The target was a RusA family crossover junction endodeoxyribonuclease from Corynebacterium.

Target sequence: MIQFEVNGIPARQGSKNLIRRGGKTWMVENDKNLPAWRDAIKRAAPALEAPLNIPLTVSAEIRLASPKKPQFEAPATRNAGDLDKYARAIGDALEQAGVIRDDSRICQWHLMKRFAKEGEQLGALITIEPH

Starting nanobody, numbered sequentially along the chain: EVQLVESGGGLVRAGGSLRLSCAASLRTFTFGIFVIGWFRQDPGKEREFVAAINWFDGSTSYPDSVKGRFTISKDNARNAVYLQMNNLKPEDTAVYYCAVRLLLRRSKGKYVYWGQGTQVTVSS

Backbone model:
Amino acid sequence: MIQFEVNGIPARQGSKNLIRRGGKTWMVENDKNLPAWRDAIKRAAPALEAPLNIPLTVSAEIRLASPKKPQFEAPATRNAGDLDKYARAIGDALEQAGVIRDDSRICQWHLMKRFAKEGEQLGALITIEPH
Amino acid sequence: EVQLVESGGGLVRAGGSLRLSCAASLRTFTFGIFVIGWFRQDPGKEREFVAAINWFDGSTSYPDSVKGRFTISKDNARNAVYLQMNNLKPEDTAVYYCAVRLLLRRSKGKYVYWGQGTQVTVSS
Repeated sequence: MIQFEVNGIPARQGSKNLIRRGGKTWMVENDKNLPAWRDAIKRAAPALEAPLNIPLTVSAEIRLASPKKPQFEAPATRNAGDLDKYARAIGDALEQAGVIRDDSRICQWHLMKRFAKEGEQLGALITIEPH
Repeated sequence: EVQLVESGGGLVRAGGSLRLSCAASLRTFTFGIFVIGWFRQDPGKEREFVAAINWFDGSTSYPDSVKGRFTISKDNARNAVYLQMNNLKPEDTAVYYCAVRLLLRRSKGKYVYWGQGTQVTVSS
């Protein structure tokens, strides 16, 4: 089992905006925290000799900021974001960090998102296990 | 720090069996990402690789000289690794060492922790 903490503002991947510049149009990620979040994952992840290249289970406990007046006891509003988009960011960062060979090795995700407790840092606890 | 203690060596007749044990004071130093290997050495010769097990995924490796005769296994609860040696030959006579290789880039693929060794003697 590999387990490590990531501190930072969790970000989503896979939601794109169109940008026009110089008469050209292209797609960019709309979550502005995504570059910093990927980088935080890469820095926290173990620097493996070689990427894991077996079927894997990845778990993530995602700690999000609570608004001043939360609608729910959990981050379940539209602005809290979809769990699958958080998974996309984590899987891509793990691949980019050389922890896993390819995010297709992930056969099972165990994801949750919650509000960070008082005094707790935003981020995620990431666990990687053989499937 | 990792401490390794081998046991189970001794004298056995050719064709016999022995089971070596490597008790390890393992910590989660490398997030459980290491290999435990067995090596053997005759006096005046270089150490020879015998078997390895990946602690993370349980995968094993053997050279052709022992494949089919030797089996490496692990016990997570006991922090122990075993080498089952069957159909022993006089050529298997050596001091057997267990060792740890960290699967981290900084470790450069080297076994860095070694036990004191246990003698195995196979008589004809």

All structures and effects described here were predicted rather than measured, and real binding may differ.

## Candidate 1: two CDR1 neighbours

When F29→R/T30→M was introduced into the starting design, predicted binding held roughly steady. Neither CDR1 position made a lasting target contact before or after, which may explain why such different side chains were tolerated. Binder L103 gained packing against target E49, but the starting design was kept.

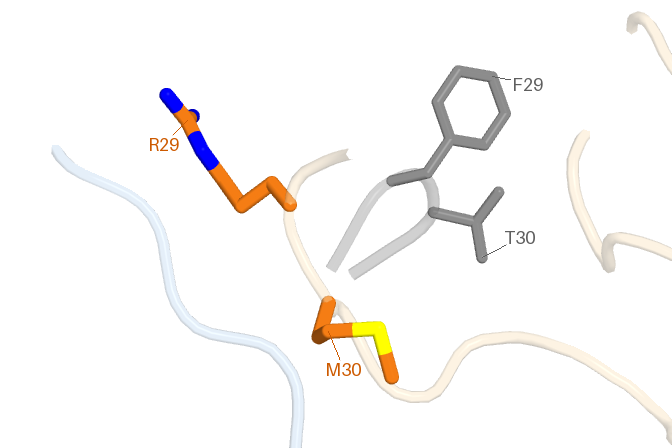
F29→R/T30→M with the old binder overlaid on the new pose, old side chains gray and new ones orange; target residues, blue elsewhere, are too distant to appear. Here and below, any dashes link polar atoms that lie close in one sampled model; the text counts only contacts that most of the models share.

## Candidate 2: positions 32, 102 and 103

The expected effect of G32→L/L102→F/L103→R on affinity was severely detrimental. Binder G32 had grazed target M1, while L102 brushed target E49 and L103 shared a backbone hydrogen bond with it. The mutant could not be placed reliably. All three replacements were larger, so crowding was a possible cause.

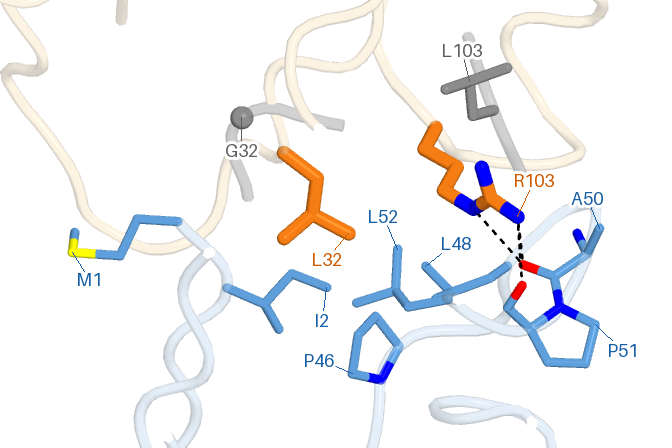
L103→R and G32→L with target M1, I2, P46, L48 and L52.

## Candidate 3: a charge reversal and an isomer

Predicted affinity after D57→K/L103→I was greatly reduced. Binder D57 in CDR2 had only skimmed target I54, whereas L103 bonded to the backbone of target E49. No dependable complex emerged. Isoleucine branches close to the main chain and may have disturbed that bond, although the charge reversal could also have mattered.

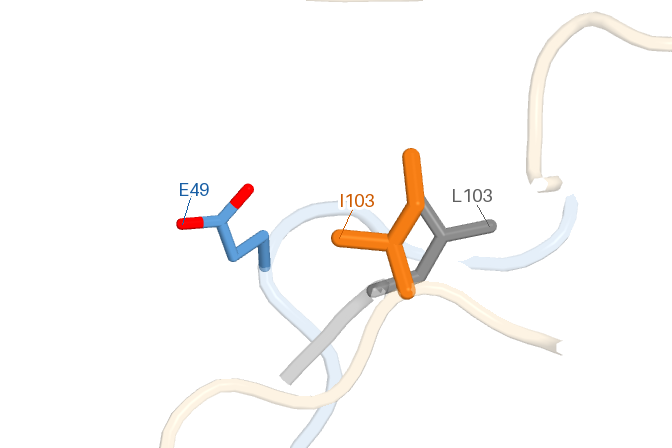
L103→I beside target E49.

## Candidate 4: two phenylalanines

In this binder, F31→E/F56→L reduced modelled binding. Binder F56 in CDR2 had nestled among target M1, I2, L52, I54, L56, I128, E129 and P130, a largely hydrophobic pocket. Leucine reached only L52 and I54, suggesting a poorer fit. Binder position 31 also changed partners, trading packing on target P46 for a backbone hydrogen bond with target M1.

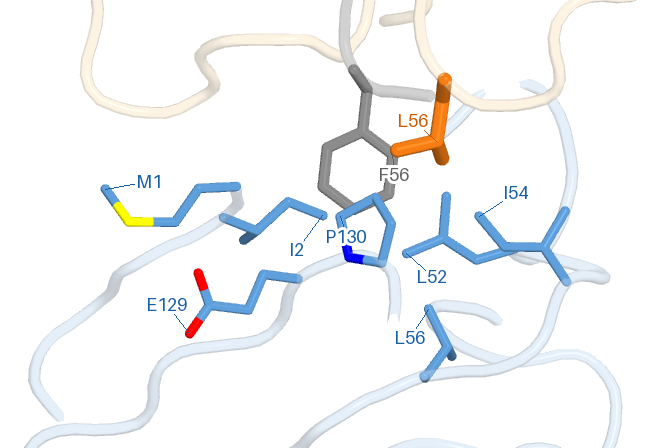
F56→L among target M1, I2, L52, I54 and P130.

## Candidate 5: positions 56 and 101

When F56→W/R101→L was introduced, predicted binding declined sharply, leaving no credible bound arrangement. Leucine could not reproduce the salt bridge between binder R101 in CDR3 and target E49, and tryptophan may have been too bulky for the pocket. Their contributions could not be separated.

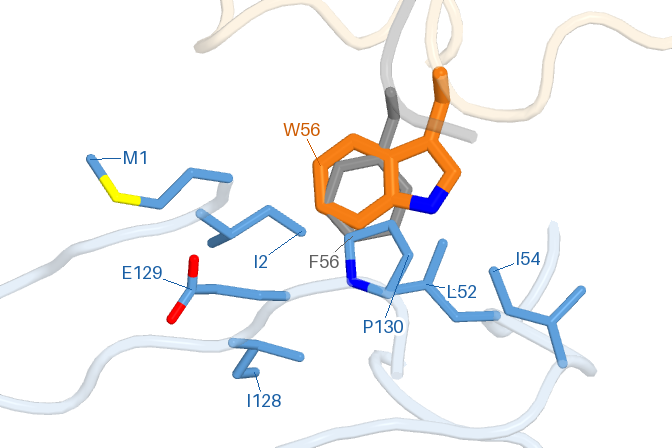
F56→W among target I2, L52, I54, I128 and P130.

## Candidate 6: three CDR1 mutations

The computed effect of F29→R/T30→M/I33→V on affinity was beneficial, and this became the best design so far. The first two mutations had been neutral in candidate 1, where binder L103 gained the same packing on target E49, so the comparison pointed to I33→V. Valine lay against target I2 and L48 just as isoleucine had, leaving the gain unexplained by contacts.

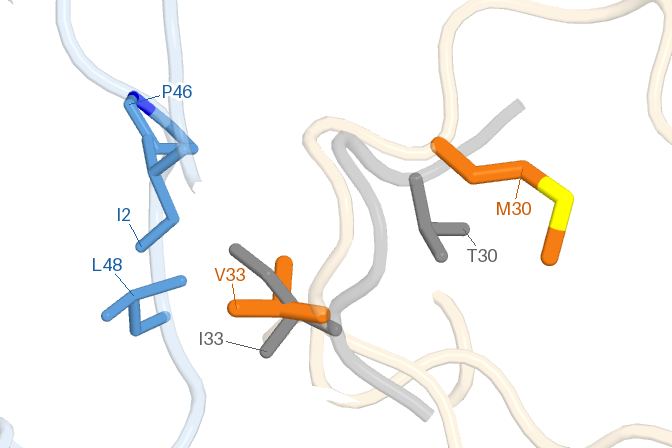
I33→V and T30→M with target I2, P46 and L48.

## Candidate 7: positions 104 and 109

Expected affinity after L104→P/G109→Y fell far below that of candidate 6. In CDR3, L104 had lightly touched the target loop from P46 to E49, and G109 had grazed E49. The mutant's placement was uncertain. Adding proline and removing glycine both restrict a backbone, so CDR3 may have changed shape.

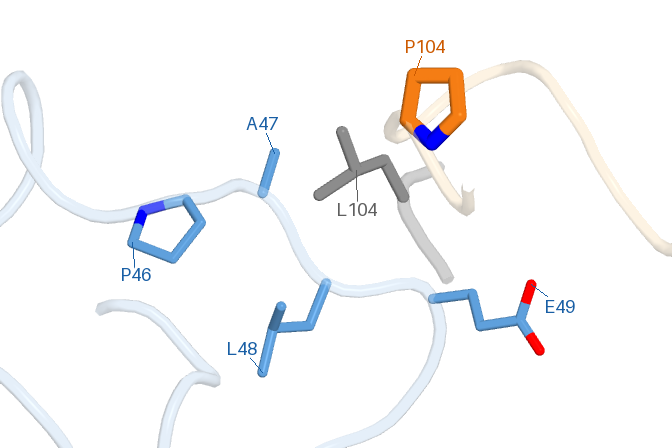
L104→P overlaid on the earlier pose, beside target P46 to E49.

## Candidate 8: three CDR3 mutations

In this binder, R101→H/L102→I/L104→Q greatly reduced predicted binding, and no trustworthy pose remained. Binder L102 and L104 had made only marginal contacts, but R101 had paired with target E49. Histidine, shorter and mostly uncharged, probably replaced that salt bridge poorly, though it was not tested alone.

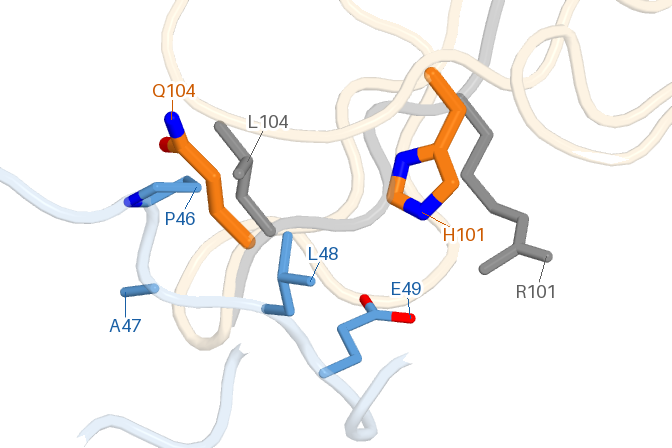
L104→Q and R101→H with target P46 to E49.

## Candidate 9: two aromatic exchanges

When F31→Y/F56→W entered the best design so far, modelled binding declined. Tryptophan kept most pocket contacts but lost target I128, while Y31 left target P46 and bonded to the backbone of M1. Binder R29 gained a backbone bond to target Q3, and M30 and R105 gained packing, but V33 lost target L48 and L103 stopped resting against E49. The new contacts apparently did not compensate.

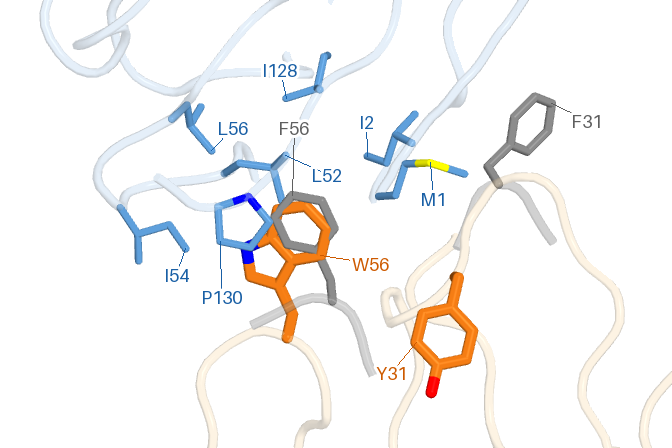
F56→W and F31→Y with target M1, I2, L52, I54 and I128.

## Candidate 10: positions 101 and 103

The predicted effect of R101→I/L103→G was strongly detrimental. Both binder residues had held target E49, one by charge and the other by a backbone bond and packing. The mutant had no reliable placement, perhaps because isoleucine removed the charge while glycine loosened the loop.

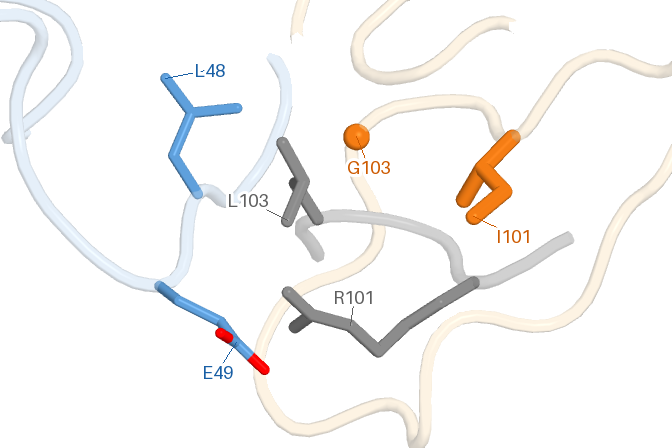
L103→G and R101→I beside target L48 and E49.

## Candidate 11: isoleucine and proline

Computed affinity after F56→I/L103→P was much reduced, with no convincing complex. Isoleucine lacked the broad ring that had filled the target pocket. Proline, which has no amide hydrogen, may also have disrupted the backbone pairing with target E49.

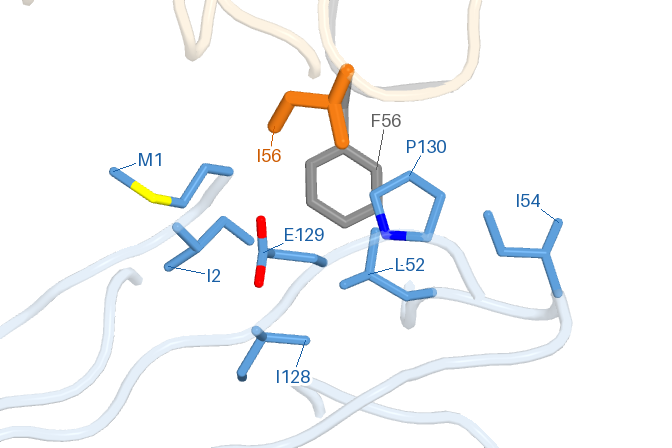
F56→I overlaid on the earlier pose, among target I2, L52, I54 and I128.

## Candidate 12: leucine and valine

In this binder, F56→L/L103→V sharply reduced expected binding, and the new contacts could not be established. Leucine at position 56 had reached less of the pocket in candidate 4. Valine, with its early branch, may additionally have altered the fit against target E49.

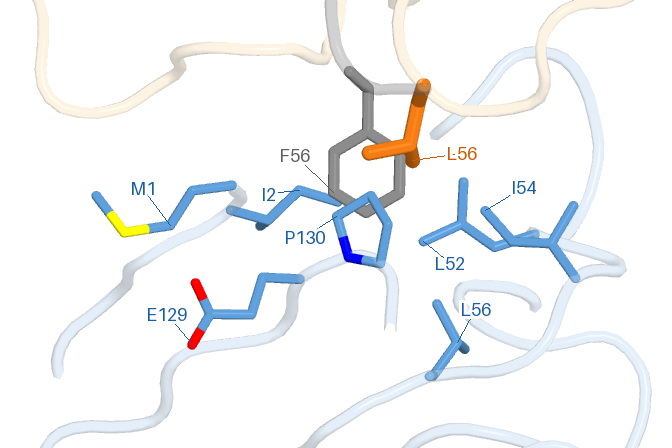
F56→L with target M1, I2, L52, I54 and P130.

## Candidate 13: two tyrosines

When F31→Y/L104→Y was introduced, predicted binding declined. Binder Y104 settled against target P46 and L48, and the backbone of G109 gained a hydrogen bond to target E49. However, Y31 exchanged packing on P46 for glancing contact with target M1 to Q3, and L103 lost its packing on E49. These losses may have outweighed the gains.

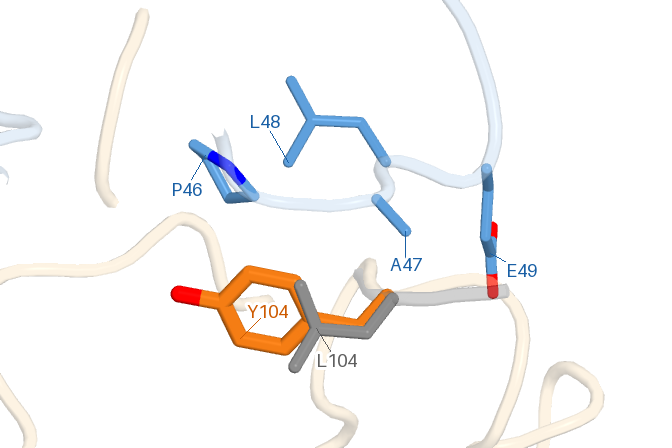
L104→Y beside target P46 to E49.

## Candidate 14: positions 33 and 103

The expected effect of V33→L/L103→T was beneficial, and this replaced candidate 6 as the best design so far. Threonine preserved both the backbone bond and the packing with target E49, while L33 touched target I2 but not L48. Binder F31 lost target P46, and G32 gained a backbone hydrogen bond with target M1. That bond may have helped, but neither mutation could be credited alone.

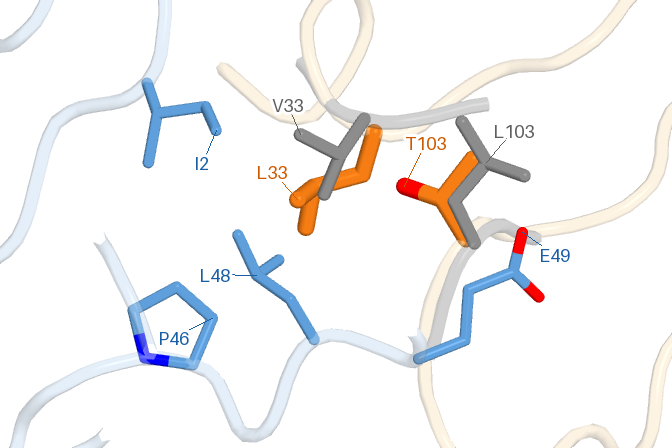
L103→T and V33→L with target I2, P46, L48 and E49.

## Candidate 15: one mutation in each CDR

Modelled affinity after G32→N/F56→W/R105→K was far below that of candidate 14, and the pose was unresolved. Binder G32 had bonded to target M1, F56 had filled the pocket, and R105 had bonded to the backbones of target A47 and L48. Added bulk at the first two sites, or loss of arginine's hydrogen-bonding group, could have been responsible.

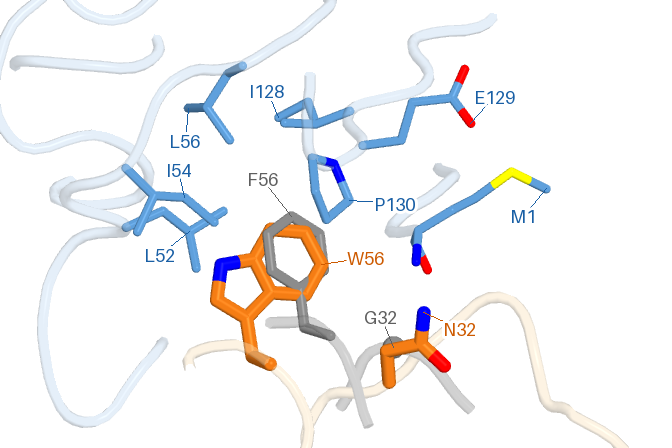
F56→W and G32→N with target M1, L52, I54 and I128.

## Candidate 16: isoleucine and glycine

In this binder, F56→I/T103→G greatly weakened predicted binding, leaving no dependable pose. As in candidates 11 and 12, the residues facing the target pocket and target E49 changed together. The smaller replacements probably supported those contacts less well.

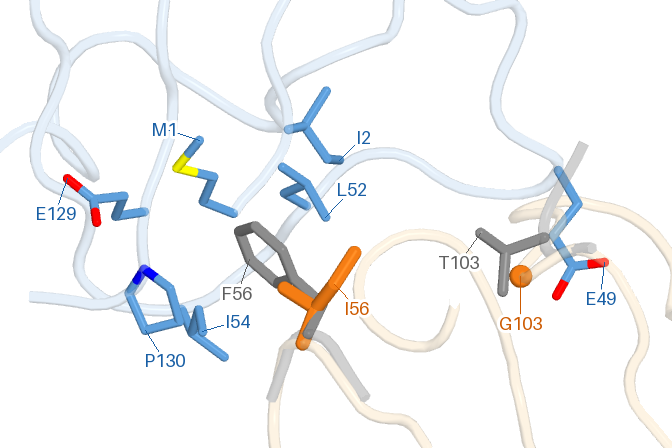
F56→I and T103→G overlaid on the earlier pose, with target I2, E49, L52 and I54.

## Candidate 17: positions 28 and 31

When T28→P/F31→A was introduced into candidate 14, predicted binding improved, and both mutations were kept. Neither old residue had been in steady contact, and both new ones merely brushed target M1. Binder R29, however, gained a backbone hydrogen bond with target Q3. A stiffer backbone or the removal of an idle ring may have helped CDR1 align with that target strand.

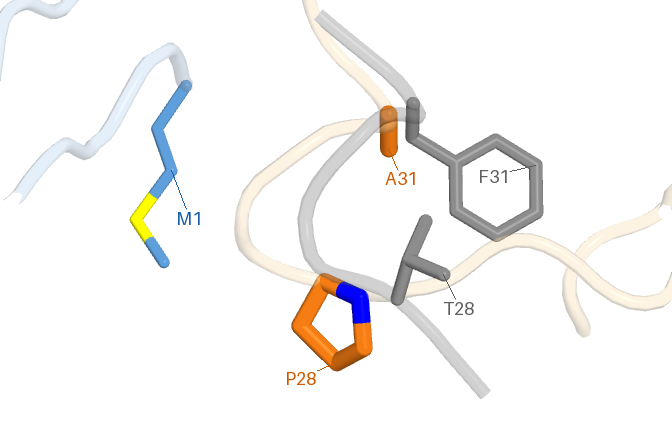
F31→A and T28→P near target M1.

## What the predictions favored

Candidate 17 was the best design overall. It carried T28→P/F29→R/T30→M/F31→A/I33→L/L103→T, had a confidently modelled interface and was predicted to bind far better than the start.

Final sequence: EVQLVESGGGLVRAGGSLRLSCAASLRPRMAGLFVIGWFRQDPGKEREFVAAINWFDGSTSYPDSVKGRFTISKDNARNAVYLQMNNLKPEDTAVYYCAVRLTLRRSKGKYVYWGQGTQVTVSS

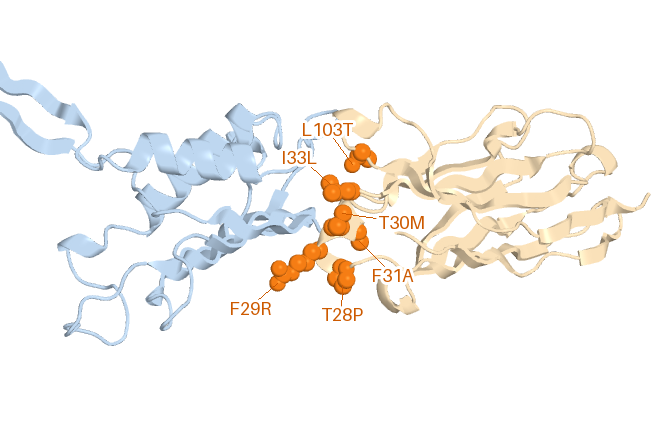
The final complex, with the target pale blue, the binder pale orange and side chains that differ from the start as orange spheres.

The predictions favored phenylalanine at binder position 56, filling the target's hydrophobic pocket. Along the target loop from A47 to E49, they favored arginine at 101 for the salt bridge, arginine at 105 for hydrogen bonds to the backbone, and threonine or leucine at 103. In CDR1 they favored backbone pairing of R29 and G32 with target Q3 and M1, with R29 also packing on Q3 and forming another hydrogen bond to it. An aliphatic residue suited position 33, where the final leucine touched target I2 and P46.

The changes to avoid were replacements of binder F56, R101, G32 or L104. Every candidate containing one was predicted to bind worse, although each also carried other mutations. The room for predicted improvement lay mainly in CDR1, with the pocket ring and salt bridge left intact.